Designing a minibinder against a calcineurin-like phosphoesterase domain

Our target is a calcineurin-like phosphoesterase domain-containing protein from the DPANN group of archaea. The site combines hydrophobic strand residues with charged groups on nearby strands, loops and helices.

Target sequence: MKIFITSDTHFSHGNIIGYTGRPFKTAEEMDNEIIKRWDKKVGKDDLVIHLGDFGLGSKEEIIGIKNQLNGTIILLKGNHDHKSTREAGFILIKGALEIGKIIFSHSPLLKEDIPKGFINVHGHIHEKESFNGINVSVEKTGYAPISLEELSEIIKEKAK

Starting binder, 87 residues: MREISYRLRVRRRGRVFDFRLVFRFPGDPDRPDRLVLDPSRLDDFLADRRLRREALRLLAASPEAGPEGAERALRRYARRFRRRLRR

A model of the two together, with the target as the first chain:
């Protein structure tokens, strides 16, 4: 059993492709490719912590995408996770989630809100570099979830 | 800042699992509420799929009642949590 982290998939959100420079022509192509890469890494018994902005669409469209994704998804509510997404059957967390020395949040935390010895892992800023934390928006992770082991490597490299 | 802390102990598969659950409510719209899941043995928490899922559901359900209601909700859900994990 493994734990994966991802953020800001923006399923079915065609305009995001232009806004953040995603290498896809259509929302359908984007969705299919993100699902493919997700399911290649994530097994059915794995856990995925999704840091928010899952997707746009009707409740039925969101449930349809969720059903194609392997693993149990914990969703931190992002700015674009509206009623359709909130009602799609996720384990939904409103706020930041702290486990061990990692604080998961949708948006970057301010430096003063990150206790000494803690790491903030977040999304929201898409292709941009994080100043105080580690940005795991799909634009930064090759449009696939990253494992805790991969995250540990990123944390070690940033500490150098 | 309002902080609510609750210690949850449950027996499962011949082991005792000990968790601290902490909810921090800054009262500041620019800062998110903080939900802390602090198991005494992180590896044991990560290895048990049902324990992990039920603990995260407990965290997700408790804050919906707001700071004042979160403690009452937490105690109610903690009883359900223990029953579900004994099976």
């Amino acid at each position: 059993m493994k734990i994966f982290i991802t953020s800001d998939t923006h399923f079915s959100h065609g305009n995001i492709i232009g806004y953040t420079g995603r290498p896809f022509k259509t929302a359908e192509e984007m969705d299919n490719e993100i699902i493919k890469r997700w399911d290649k890494k994530v097994g059915k018994d794995d856990l995925v912590i999704h840091l928010g902005d899952f997707g746009l669409g009707s409740k039925e469209e969101i449930i349809g995408i969720k059903n194609q994704l392997n693993g149990t998804i914990i969703l931190l509510k992002g700015n674009h996770d509206h009623k359709s997404t909130r009602e799609a059957g996720f384990i939904l967390i409103k706020g930041a989630l702290e486990i061990g020395k990692i604080i998961f949040s949708h948006s970057p935390l301010l430096k003063e809100d990150i206790p000494k010895g803690f790491i903030n892992v977040h999304g929201h800023i898409h292709e941009k570099e994080s100043f105080n934390g580690i940005n795991v928006s799909v634009e930064k992770t090759g449009y696939a979830p990253i494992s805790l082991e991969e995250l540990s490597e990123i944390i070690k490299e940033k500490a150098k | 800042m309002r902080e609510i802390s609750y210690r949850l102990r449950v027996r499962r598969r011949g082991r005792v699992f000990d968790f601290r659950l902490v909810f921090r409510f800054p009262g500041d719209p620019d800062r998110p509420d903080r939900l802390v899941l602090d198991p005494s043995r992180l590896d044991d928490f990560l290895a048990d799929r049902r324990l992990r899922r039920e603990a995260l559901r407990l965290l997700a359900a408790s804050p919906e009642a707001g700071p004042e209601g979160a403690e009452r909700a937490l105690r109610r859900y903690a009883r359900r949590f223990r029953r579900r994990l004994r099976r």

Every structure and outcome here is a model's prediction, not a laboratory measurement. Replacements are always in the binder, and the residues they touch are the target's.

We begin with Arg53Ile + Pro63Ser, both in helix 2. Arg53 grazes the target's Ile91, and Pro63 has no steady partner. Predicted affinity is much higher, and this becomes the working design. Ile53 lightly touches Thr72 and Ile91, while Ser63 rests against Lys94 and hydrogen-bonds to its backbone. That bond, which proline cannot make, may contribute.

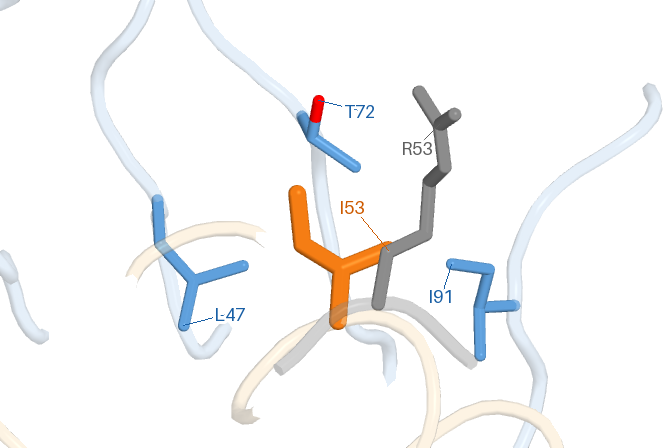
Arg53Ile, with the old side chain gray, the new one orange, and target residues Leu47, Thr72 and Ile91 blue. Here and below, any dashes link polar atoms that lie close in one sampled model; the text counts only contacts that most of the models share.

Next comes Leu37Asn + Leu42Ile + Glu64Tyr. Leu37, in strand 3, bonds to Glu98 through the backbone and leans on Ile99. Leu42 brushes Ile99 and Gly100, and Glu64 forms a salt bridge with Lys94. The mutant underperforms badly in silico. Tyr64 lies against Leu92, Ile93 and Lys94, but losing the charge pair and both contacts with Ile99 probably costs more.

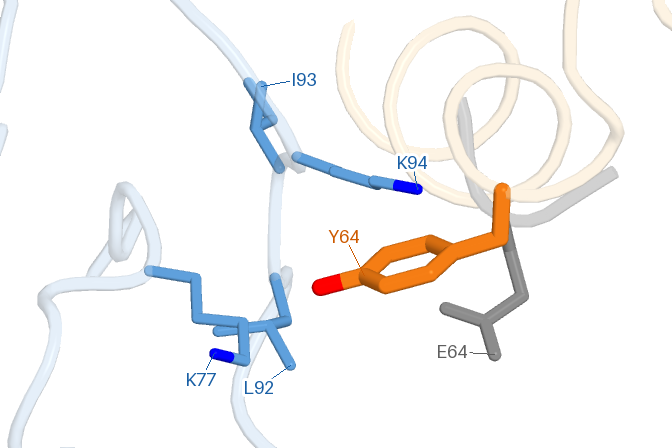
Glu64Tyr beside the target's Lys77, Leu92, Ile93 and Lys94.

In Arg34Asn + Leu56Phe + Ala60Met, the original arginine, in strand 3, engages Glu98, Ile103 and the Asp113 backbone. In helix 2, Leu56 meets Ile74 and Leu97, and Ala60 skims Ile91, Leu92 and Ile93. This ranks far lower. Both larger side chains find hydrophobic partners, but Asn34, short and neutral, keeps none of the arginine's firm contacts, which may explain the drop.

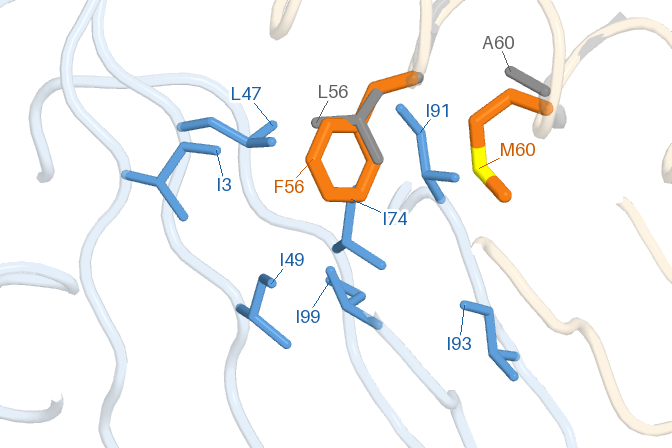
Leu56Phe and Ala60Met near the target's Ile3, Leu47, Ile74, Ile91 and Ile93, with the old binder overlaid on the new pose.

Arg57Leu + Ser63Leu changes the residue lying against Ile91 and the one bonded to Lys94. By the model, the mutant is far less likely to bind. It has no reliable placement, so we can only note that leucine lacks serine's hydrogen-bonding hydroxyl.

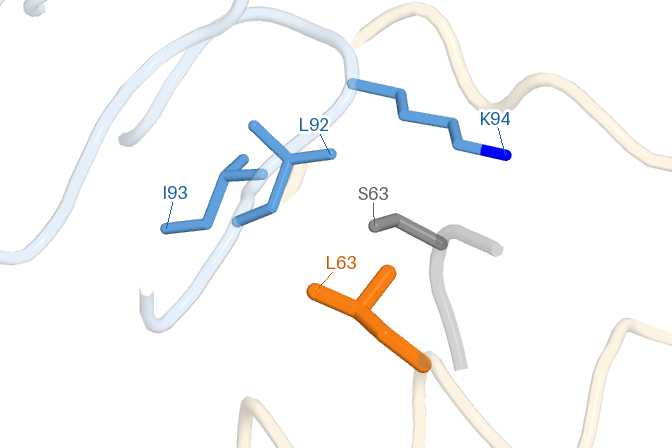
Ser63Leu with the target's Leu92, Ile93 and Lys94.

Now take Pro32Phe + Asp33Tyr + Arg49Lys. In the loop before strand 3, Pro32 touches Leu109 and Asp33 shares a backbone bond with Ala96; Arg49, in helix 2, meets Met1. The combination is predicted to be very damaging. The new residues add contacts with Ala96, Lys94 and Asp45, respectively. However, the binder's Arg31, Arg34 and Leu37 lose bonds to Glu112, Asp113 and Glu98, suggesting a disturbed loop and strand.

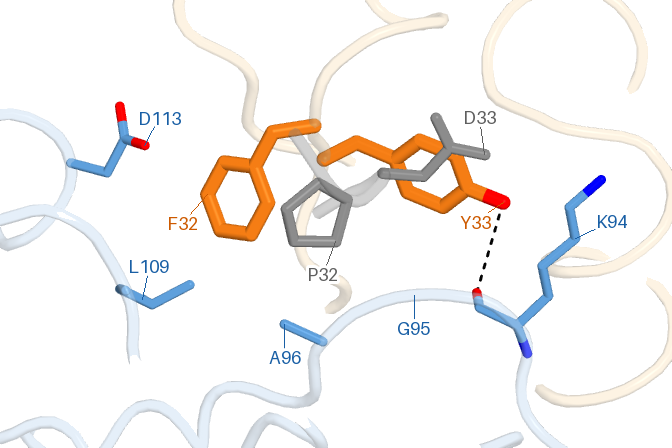
Asp33Tyr and Pro32Phe near the target's Lys94, Ala96 and Leu109.

Leu37Thr + Arg52Ile + Leu59Trp revisits the strand residue beside Glu98 and Ile99, along with Arg52, which touches Ile3, and Leu59, which grazes Leu97. Predicted affinity is lower. Thr37 keeps both contacts, Ile52 meets Leu47, and Trp59 covers Leu97 and Ile99. The contacts offer no clear explanation.

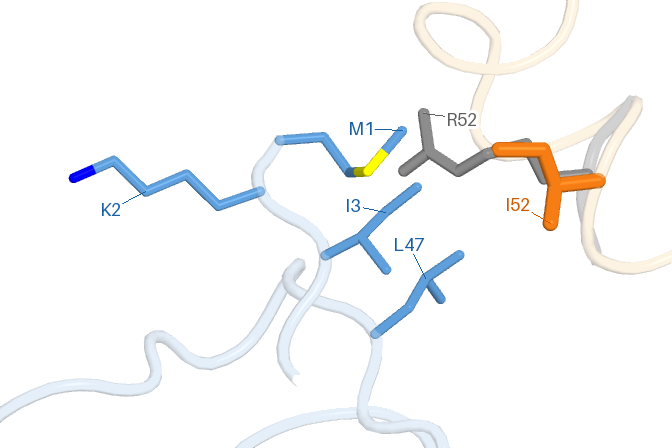
Arg52Ile near the target's Met1, Ile3 and Leu47.

With Arg34Lys + Leu56Met + Ala60Glu, we return to the arginine paired with Glu98, the leucine on Ile74 and Leu97, and the alanine near Leu92. The set is predicted to be tolerated, ranking about level, and is not kept. Lys34 preserves the salt bridge, Met56 adds Ile91, and Glu60 bonds to the Leu92 backbone. Compared with Asn34, this hints that positive charge matters at 34.

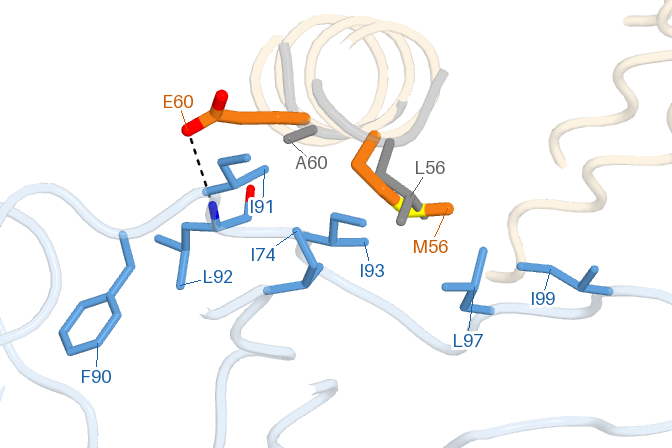
Leu56Met and Ala60Glu with the target's Ile74, Ile91, Leu92 and Leu97.

Consider Leu35Lys + Arg49Asn. Leu35 rests on Ile93 while its backbone pairs with Ala96 and Glu98, and Arg49 touches Met1. The mutant ranks much lower, and the model cannot settle on a complex. A charge beside hydrophobic Ile93 is one plausible cause.

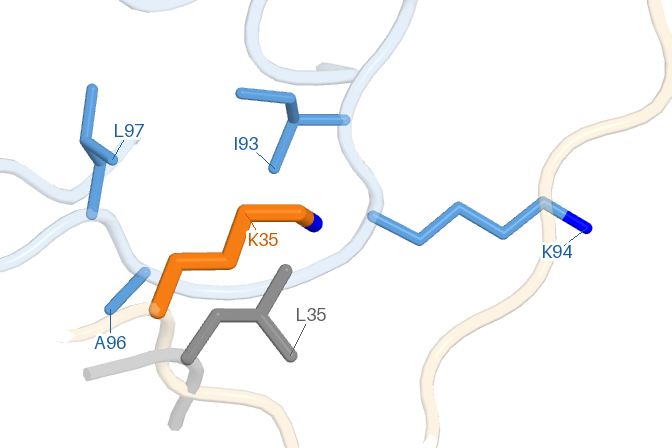
Leu35Lys by the target's Ile93, Lys94, Ala96 and Leu97.

Leu35Ile + Arg52Ser + Arg72Ala alters that same leucine on Ile93, the arginine on Ile3, and a helix 3 arginine without steady contacts. It outperforms in silico, and we carry all three forward. Ile35 keeps the backbone bonds but loses Ile93, Ser52 only brushes Met1 and Leu47, and Ala72 stays uninvolved. Contacts hardly explain the gain, though isoleucine's preference for strands may help.

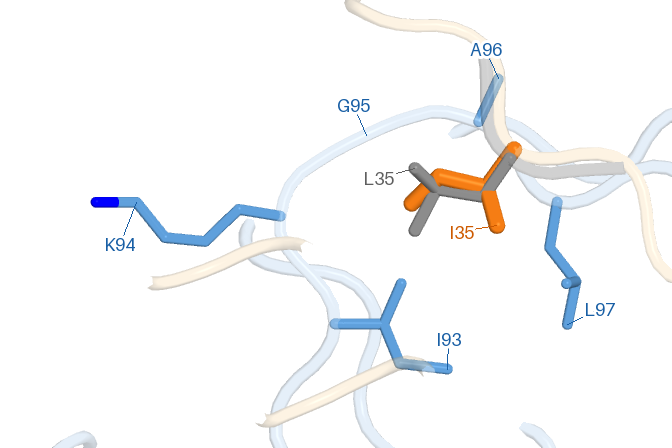
Leu35Ile alongside the target's Ile93, Ala96 and Leu97.

Then we have Ile35Lys + Asp48Arg + Arg49Lys. Ile35 pairs with Ala96 and Glu98, and the loop residue Asp48 grazes Met1. Arg49 now touches Met1 and hydrogen-bonds to Thr72 and the Asp45 backbone. Predicted affinity is far lower, with no trustworthy pose. Again, lysine at 35 accompanies the loss of Arg49, so we cannot separate their effects.

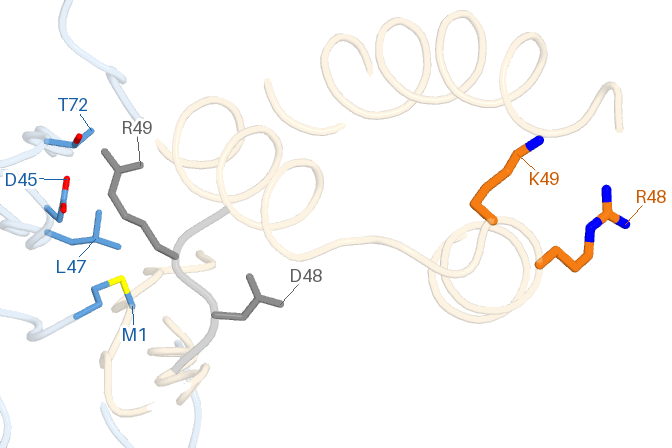
Arg49Lys and Asp48Arg near the target's Met1, Asp45, Leu47 and Thr72, with the mutant overlaid on the earlier pose.

In Val36Ile + Leu56Phe + Ala78Gly, the valine lies against Glu98, the leucine against Ile74, and the alanine, in helix 3, has no lasting contact. This is predicted to be advantageous and becomes the working design. Ile36 stays on Glu98, Gly78 remains uninvolved, and Phe56 spans Ile74, Leu97 and Ile99. The ring probably fills this hydrophobic patch better, so its earlier poor showing may reflect the accompanying replacements.

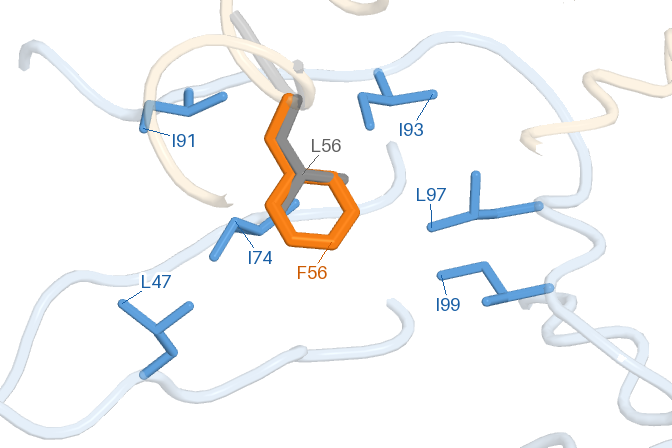
Leu56Phe among the target's Leu47, Ile74, Leu97 and Ile99.

Ile36Val + Ala47Asp changes the residue on Glu98 and a helix 1 alanine just reaching Met1. Predicted affinity is essentially unchanged, and the working design stands. The contacts stay the same too, suggesting that Ile36 contributed little to the previous gain.

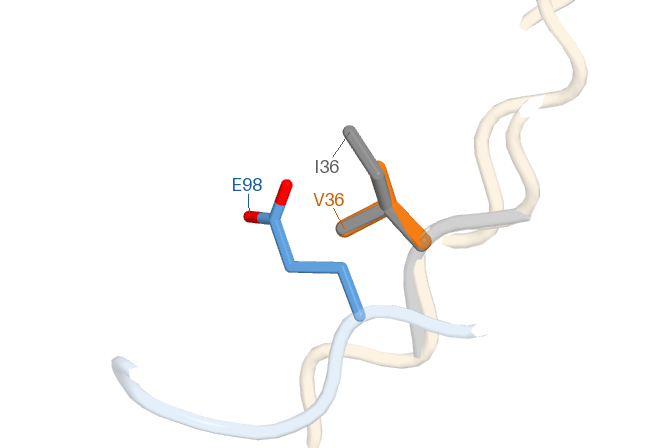
Ile36Val next to the target's Glu98.

Leu46Ala + Ala60Gly trims a helix 1 leucine resting on Ile3 and the alanine now seated against Ile91 and Leu92. The model finds this mutant less likely to bind. Both smaller residues only skim the target, so lost hydrophobic packing is a likely reason; glycine may also loosen the helix.

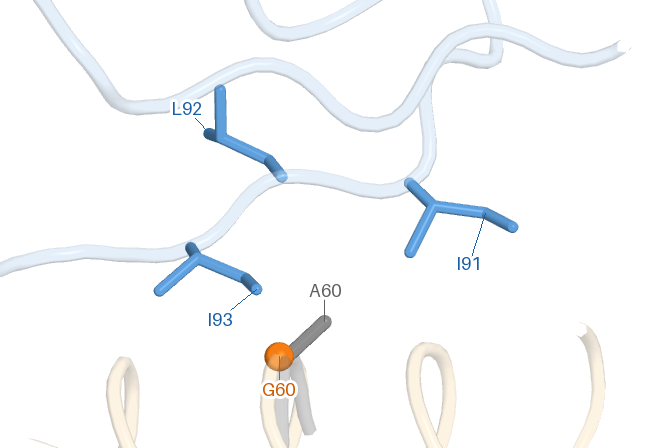
Ala60Gly facing the target's Ile91, Leu92 and Ile93.

Leu37Glu + Ala60Glu replaces the residues packed against Ile99 and against Ile91 and Leu92. In silico it underperforms severely, and no dependable pose emerges. Since Glu60 was tolerated in another background, suspicion falls on Glu37, which would put negative charge beside Ile99 and acidic Glu98.

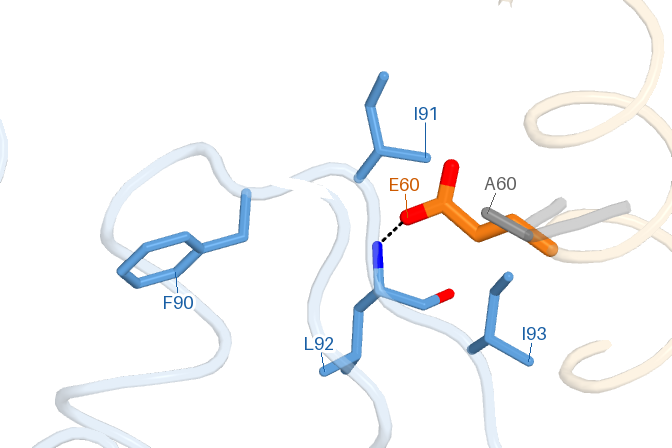
Ala60Glu near the target's Phe90, Ile91, Leu92 and Ile93.

Ile53Arg + Phe56Leu restores two starting residues. Ile53 by now rests on Leu47 and Thr72, and Phe56 on Ile74, Leu97 and Ile99. The mutant ranks lower. Arg53 loses Leu47 and Leu56 loses Ile99, supporting the joint value of the hydrophobic pair they replace.

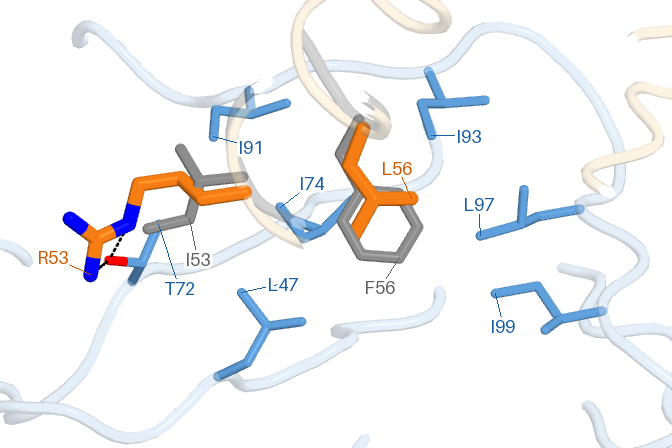
Phe56Leu and Ile53Arg with the target's Leu47, Thr72, Ile74, Leu97 and Ile99.

The best design therefore carries Leu35Ile + Val36Ile + Arg52Ser + Arg53Ile + Leu56Phe + Pro63Ser + Arg72Ala + Ala78Gly. It ranks far higher than the start, with a confidently predicted interface.

Final sequence: MREISYRLRVRRRGRVFDFRLVFRFPGDPDRPDRIILDPSRLDDFLADRRLSIEAFRLLAASSEAGPEGAEAALRRYGRRFRRRLRR

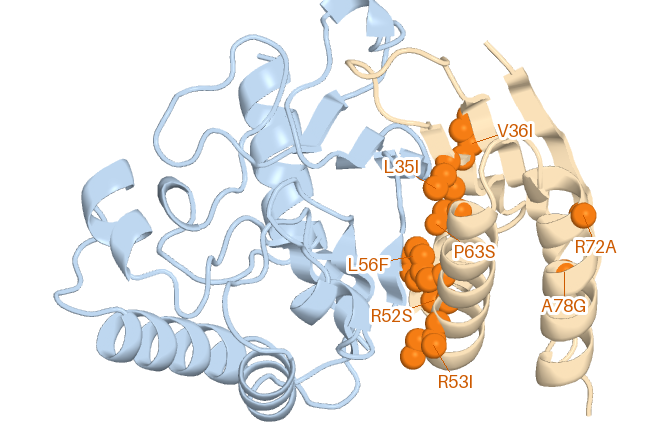
The final complex, target pale blue and binder pale orange, with side chains that differ from the start as orange spheres.

So what does this target want? The predictions favor binder residues 33 to 37 pairing through the backbone with the target's Ala96 and Glu98, with hydrophobic side chains at 35 and 37 and positive charge at 34. They favor Leu46, Ile53, Phe56 and Ala60 covering the target's hydrophobic face, including Ile3, Leu47, Ile74, Ile91, Leu97 and Ile99. Around that core, the binder's Arg31 pairs with Glu112 and Asp113, Arg49 reaches Asp45 and Thr72, and Ser63 and Glu64 hold Lys94.

With the caveat that replacements came in groups, the predictions argue against charge at 35 or 37, aromatic bulk at 32 and 33, shrinking 46 and 60, and trading away the polar contacts at 34, 49, 63 and 64.